Tuning a minibinder against a Hymenobacter lipocalin-like protein

The target is a lipocalin-like domain-containing protein from Hymenobacter.

Target sequence: MRNFTPQTACTWSLLVACAGLAACHEAEEPEPDVQLPGKWKLEQEYRGILYFDAAGALTSRNDYTRPGETGEALEIGDSTWVLQPDYIYSAAKDGVYRQKDTTIVVTLNRPSGFNFPLTETYTISDLNAHRVVIRQRNVFTGMTHYYKWVYTR

Starting binder sequence: EEEEEEEDEEFEKVIKKMLKKLAKAVKDVIENPQPEIKRQQVIAELEYQIGLMKLIAKRAKGKQKKRAKKAIKILKELLKMLKK

In silico complex, binder last:
């Protein structure tokens, strides 16, 4: 409606819809703002390695998926990114993160002895009050590693 | 200077711990019946660590660069053991 006015909408609803509609809109307050920080339990992990020849054609892939195990979690603070427990090398992925839109860059705490910064980059999607999907894609010569994690709280 | 030496020692510890854990994982897969998903997890981890060590070797200097290159060789040998 190009020139729709608020008074017209209010009058209209009072005339016809008040008995049926008033409660549903007031009861359906928007959910609270969803925030990334929290303790997220790993529900499912998807991993894949895609192998490519020199021409860039996919030659093979090695994929698997598994459920999260008890105690596997990602603890996201205001600026901290802590993976629990140490799966083989999980301590190598702890750090301080910065977020821009759906991109998260973690500057790894690992190890205090590194003489250069090391970062991990993730993409988040499907974020809501109880679920977030986190993806990572690492491109190396002749292969691409991709990960997808489904976290819940 | 003493802080730099301590940092190189800590880097070495992290690399050794990673290599020891992966070598154990490889040995477990080779010597014991394991679900195929476990073998694939170890392969994927080795490939990731090789890629990471290549990045470290490209950007690090001095002792850490040399250690990363050495780690790549070890990781590749471990990967070969699983892909036979």
């Amino acid at each position: 409606m190009r020139n729709f006015t608020p008074q017209t909408a209010c009058t209209w609803s009072l005339l016809v819809a008040c008995a049926g509609l008033a409660a549903c809109h007031e009861a359906e307050e928007p959910e609270p703002d969803v925030q990334l920080p929290g303790k997220w339990k790993l529900e499912q992990e998807y991993r894949g390695i895609l192998y490519f020849d020199a021409a860039g054609a996919l030659t093979s892939r090695n994929d698997y998926t598994r459920p999260g195990e008890t105690g596997e979690a990602l603890e996201i603070g205001d600026s901290t990114w802590v993976l629990q427990p140490d799966y083989i090398y999980s301590a190598a992925k702890d750090g301080v993160y910065r977020q821009k839109d759906t991109t998260i860059v973690v500057t790894l705490n690992r190890p205090s002895g590194f003489n250069f910064p090391l970062t991990e980059t993730y993409t988040i999607s499907d974020l809501n009050a109880h679920r977030v999907v986190i993806r990572q894609r690492n491109v190396f010569t002749g292969m691409t590693h991709y990960y997808k994690w489904v976290y819940t709280r | 200077e003493e802080e730099e030496e301590e940092e190189d020692e800590e880097f070495e510890k992290v690399i050794k711990k990673m290599l020891k854990k992966l070598a154990k994982a490889v040995k477990d897969v080779i010597e014991n019946p394991q679900p195929e998903i476990k073998r694939q997890q170890v392969i994927a981890e080795l490939e990731y660590q090789i890629g990471l060590m290549k990045l470290i070797a490209k950007r690090a200097k001095g002792k850490q660069k040399k250690r990363a290159k050495k780690a790549i060789k070890i990781l590749k040998e471990l990967l070969k053991m699983l892909k036979k």

All structures and changes in binding described here are computed predictions, not measurements.

What does E10I+A44F do to the starting design? The binder's E10, in helix 1, only grazes target S112 and G113, while A44, in helix 2, rests against target R47. The result is a better predicted binder, and both replacements are carried forward. I10 meets target P111, and F44 spreads across target R47, G48, I49, N62, D63 and Y64. Binder L52 gains target P117, while binder Y48 loses target K93. The aromatic ring probably covers a strand surface that alanine cannot reach, though either replacement could account for the gain.

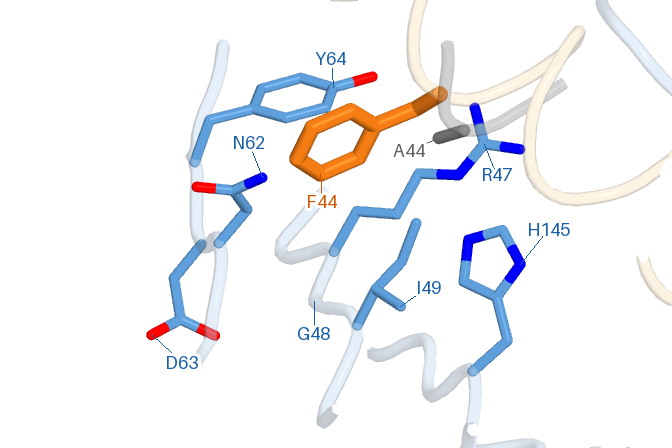
A44F near target R47, I49, N62 and Y64, with the old side chain gray, the new one orange and target residues blue. Throughout, dashed lines are the polar contacts of just the one model drawn; the discussion ignores those that don't recur across predictions.

How does K38V+E47D compare with the best design so far? In binder helix 2, K38 has no lasting target contact, whereas E47 lies against target I49 and Y51 and hydrogen bonds to the latter. This is a far poorer predicted binder, with no reliable placement on the target. Aspartate keeps the charge but is one carbon shorter, so it may fall short of the tyrosine.

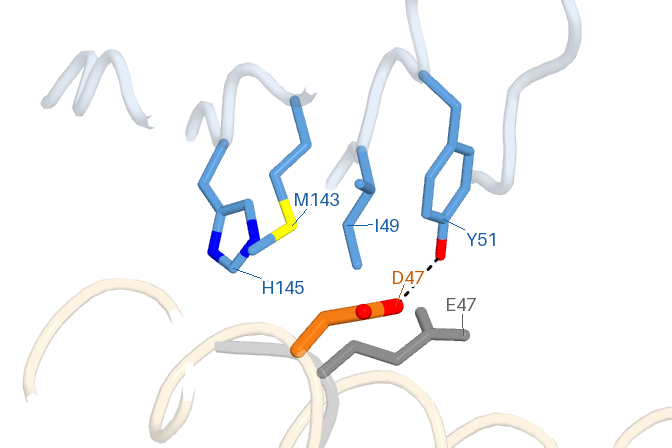
E47D beside target I49, Y51, M143 and H145.

What about E7R+E47D? The binder's E7, in helix 1, brushes target S112, and E47 touches target I49 and Y51. Again the variant is a far poorer predicted binder, and its position is uncertain. Suspicion falls on the shared E47D, which leaves the effect of E7R unknown.

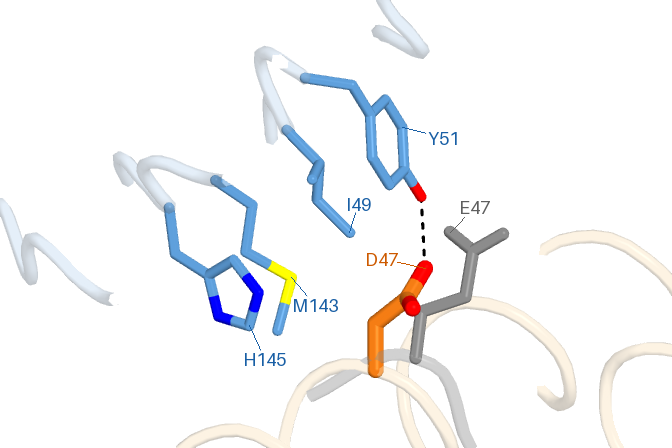
E47D with target I49, Y51, M143 and H145 around it.

How does I37A+E47D fare? This trial trims the binder's I37, a helix 2 contact with target R66, along with the glutamate that bonds to target Y51. It too gives a far poorer predicted binder, without a dependable bound structure. The same outcome with different companions suggests that length matters at binder position 47, although E47D is not tested alone.

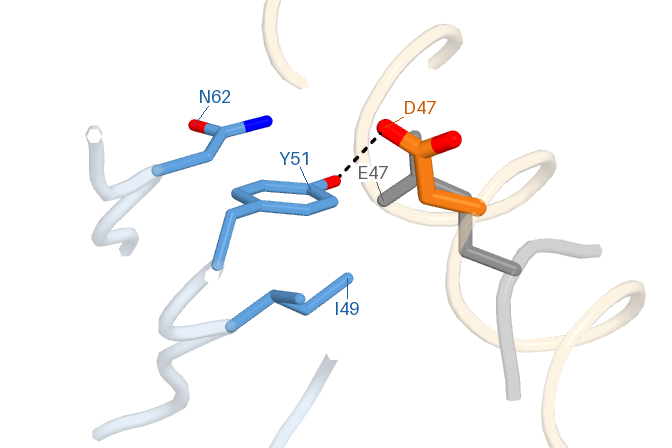
E47D next to target I49, Y51 and N62.

What happens with Q41M+E47K? In binder helix 2, Q41 sits against target Y64 and R66, and E47 against target I49 and Y51. The pair makes a far poorer predicted binder that cannot be placed with confidence. Lysine reverses the charge and cannot accept a hydrogen bond from tyrosine, a plausible cause, though Q41M may contribute.

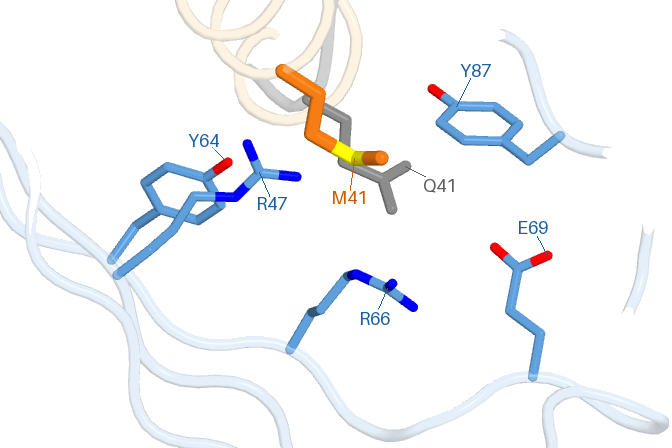
Q41M among target R47, Y64, R66, E69 and Y87.

Where does F11Y+E45L lead? In the best design so far, F11 in helix 1 makes no persistent target contact, and E45 in helix 2 leans on target Y89. It leads to a far poorer predicted binder, with no trustworthy contacts to inspect. The binder's E45 forms a salt bridge with target R47 in the starting design, so leucine may remove a useful charge. The added hydroxyl at position 11 could also be responsible.

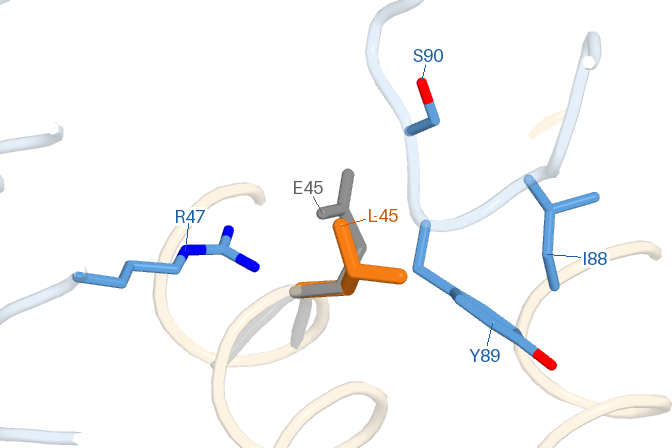
E45L, with the variant laid onto the earlier design's pose, near target R47, I88, Y89 and S90.

And E45Q+K84Q? The binder's E45 touches target Y89, while K84, at the end of the chain, has no regular partner on the target. This variant is also a far poorer predicted binder, and its arrangement on the target is unresolved. Glutamine is close to glutamate in size but neutral, which points toward a need for negative charge at position 45, provided K84Q is harmless.

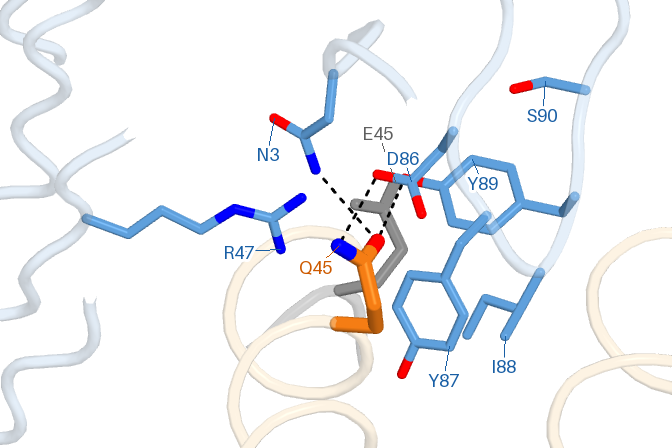
E45Q near target R47, D86, Y87, I88, Y89 and S90.

What follows from A25G+E47Q? The binder's A25, in helix 1, contacts target Y89, and E47 hydrogen bonds to target Y51. A far poorer predicted binder results, lacking a well-defined docking position. Glutamine has the reach of glutamate, so length alone may not suffice at position 47. Glycine could also loosen helix 1, and it removes the methyl group facing the target.

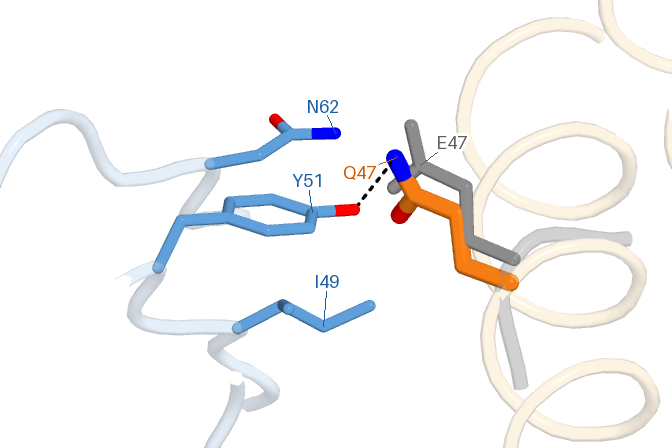
E47Q alongside target I49, Y51 and N62.

What is the effect of F44L+L52M? In binder helix 2, F44 covers the target strands at R47 to I49 and N62 to Y64, and L52 touches target P117. The variant is a poorer predicted binder. L44 retains only target G48, I49 and N62, and M52 meets target L14. The binder shifts: its E7 forms a salt bridge with target R110 and its I10 and F11 reach target G113, but its I37 and E45 leave target R66 and Y89. Leucine seems to cover the strands less well than a flat ring, although L52M may share in the shift.

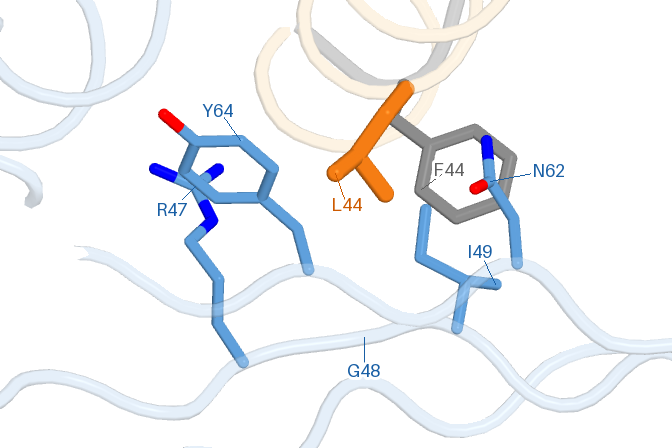
F44L, with the old binder laid onto the new pose, near target R47, G48, I49, N62 and Y64.

How does E12L+E47N turn out? The binder's E12, in helix 1, has no consistent target contact, while E47 adjoins target I49 and Y51. It is a far poorer predicted binder, for which no convincing complex emerges. Asparagine is both shorter than glutamate and uncharged. Taken with the aspartate, lysine and glutamine variants, this suggests that position 47 needs reach and negative charge together.

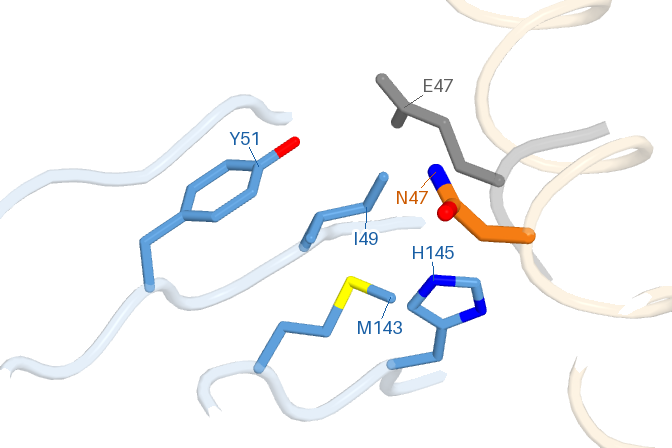
E47N beside target I49, Y51, M143 and H145.

What comes of I10K+L22F, both in binder helix 1? I10 lies against target P111, and L22 has no stable contact in the best design so far. The trial yields a far poorer predicted binder whose placement is unreliable. Charged lysine may suit the nonpolar proline ring less well than isoleucine, or the larger F22 may crowd its surroundings. The contacts cannot settle which.

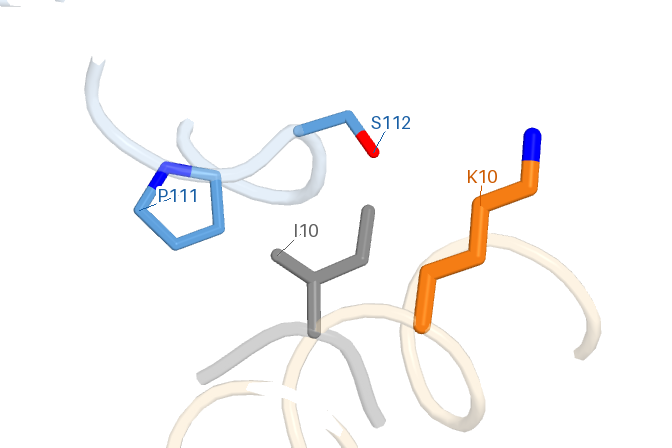
I10K next to target P111 and S112.

What does E7R+R59Q do? The binder's E7 only skims target S112, and R59, in helix 2, has no sustained target contact. This is a far better predicted binder, and it becomes the best design so far, with both replacements kept. R7 lies along target G113 and N115 and hydrogen bonds to N115, while Q59 still has no steady partner. Binder I10 gains target G113, and binder L52 loses target P117. Arginine's length and hydrogen bond donors probably suit this target loop, though a benefit from R59Q cannot be excluded. The earlier loss with E7R+E47D now looks all the more like the work of E47D.

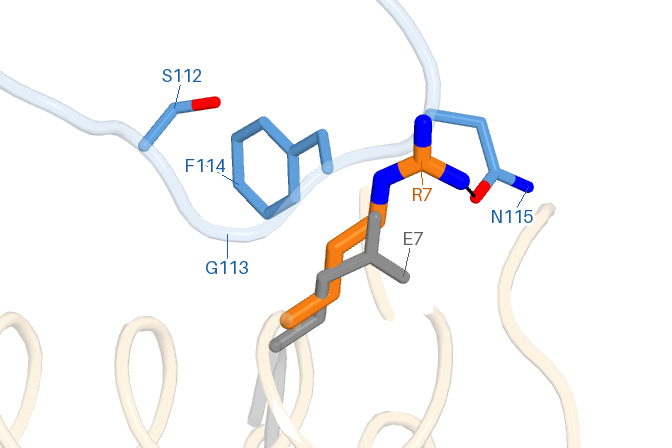
E7R near target S112, G113, F114 and N115.

How does the updated design respond to K21H+K58S? Its K21, in helix 1, hydrogen bonds to the backbone of target Y89 and touches target S90, while its K58, in helix 2, just reaches target T141. It becomes a far poorer predicted binder. H21 merely grazes target Y89, and S58 holds no contact. Binder Q40 and Y48 gain hydrogen bonds to target N62 and K93, but binder I10 and E45 lose contact with target G113 and S90. Histidine may be too short to replace lysine's backbone bond, with the role of K58S left open.

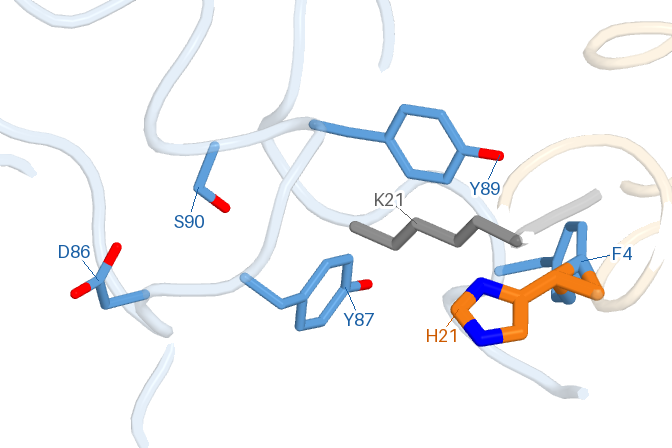
K21H among target F4, D86, Y87, Y89 and S90.

What about Q41M+E45D? The binder's Q41 touches target Y64. Its E45 now forms a salt bridge with target R47, contacts target Y89 and S90, and hydrogen bonds to that serine's side chain and backbone. The variant is about as good a predicted binder, and neither replacement is kept. M41 touches target Y64 and R66, D45 retains only the salt bridge, and the backbone of binder F44 gains a hydrogen bond to target R47. Set beside the leucine and glutamine variants, this suggests that charge matters most at position 45, though M41 may be offsetting a loss.

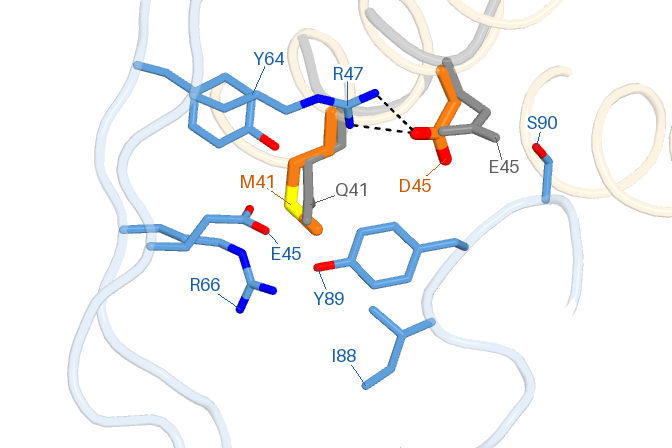
Binder E45D and Q41M near target R47, Y64, R66, Y89 and S90.

Where does M18L+F44W leave the design? The binder's M18, in helix 1, lightly touches target S90, and F44 spans target R47 to I49 and N62 to Y64. The outcome is a far poorer predicted binder with no credible bound position. Tryptophan's double ring may be too large for the space that phenylalanine fills, but M18L is not ruled out.

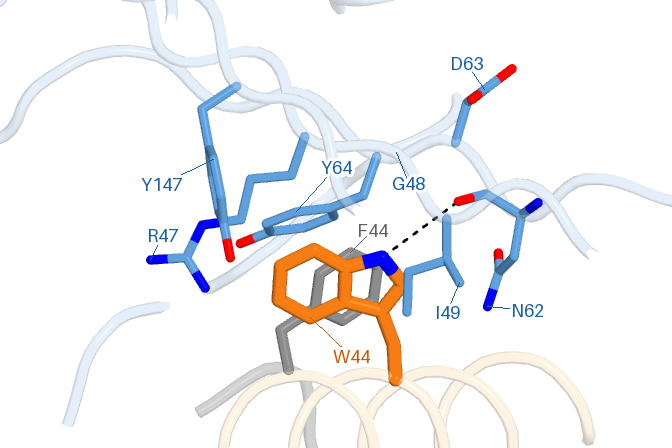
F44W beside target R47, G48, I49, N62, D63, Y64 and Y147.

How does Q41H+F44W compare? The binder's Q41 and F44 sit about a helical turn apart, and both touch target Y64. This pair likewise gives a far poorer predicted binder that cannot be reliably positioned. F44W is the common factor in these two trials and the likelier cause. With leucine also faring worse, the site appears to favor phenylalanine's particular size and shape.

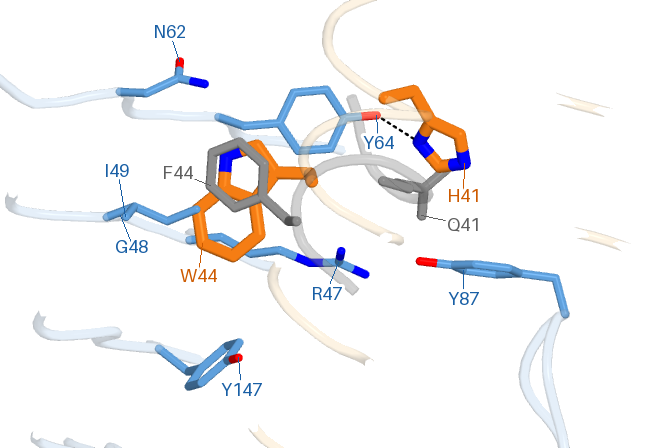
F44W and Q41H near target R47, I49, N62, Y64 and Y87.

What happens with R7N+F11V? In binder helix 1, R7 contacts target G113 and hydrogen bonds to target N115, and F11 now rests on target G113 and F114. The variant is a far poorer predicted binder. N7 keeps only target G113 and V11 only target F114, while binder I56 gains target F116. The smaller side chains probably weaken the modelled hold on this loop, although their effects cannot be separated.

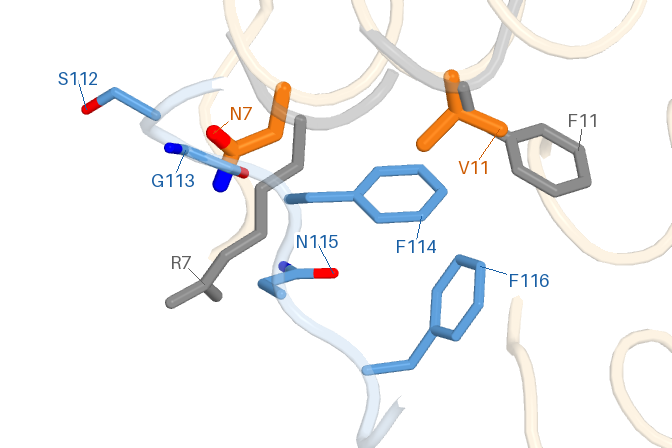
R7N and F11V alongside target S112, G113, F114, N115 and F116.

The best design overall carries E7R+E10I+A44F+R59Q. It is a far better predicted binder than the starting design, and its interface is modelled with confidence.

Final binder sequence: EEEEEERDEIFEKVIKKMLKKLAKAVKDVIENPQPEIKRQQVIFELEYQIGLMKLIAKQAKGKQKKRAKKAIKILKELLKMLKK

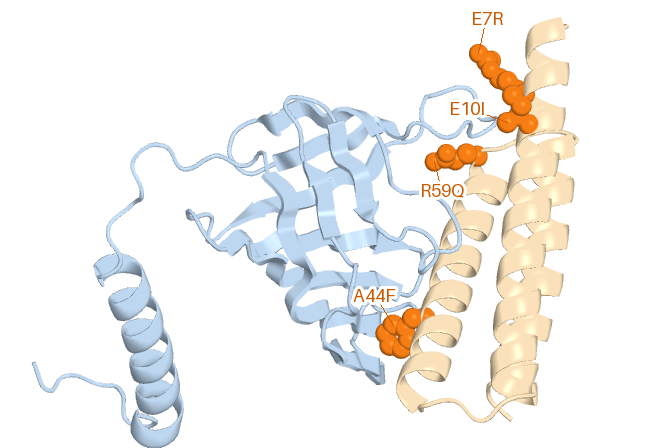
The whole final complex, with the target pale blue, the binder pale orange and the side chains that differ from the start as orange spheres.

Since every trial pairs two replacements, what this target wants at each position is an inference. Against the target's strands, the predictions favor a binder helix 2 with phenylalanine at 44, covering target R47 to I49 and N62 to Y64, and glutamate at 47, reaching target Y51. They also favor an acidic residue at binder position 45, paired with target R47; glutamate there adds hydrogen bonds to target S90.

Against the target's loops, the predictions favor a binder helix 1 with arginine at 7 to bond with target N115, a nonpolar side chain such as isoleucine at 10 beside target P111, phenylalanine at 11 on target G113 and F114, and lysine at 21 to reach the backbone of target Y89. They argue against shortening, neutralizing or reversing the binder's E47, removing the charge at 45, placing leucine or tryptophan at 44, and shortening the side chains at 7, 11 and 21.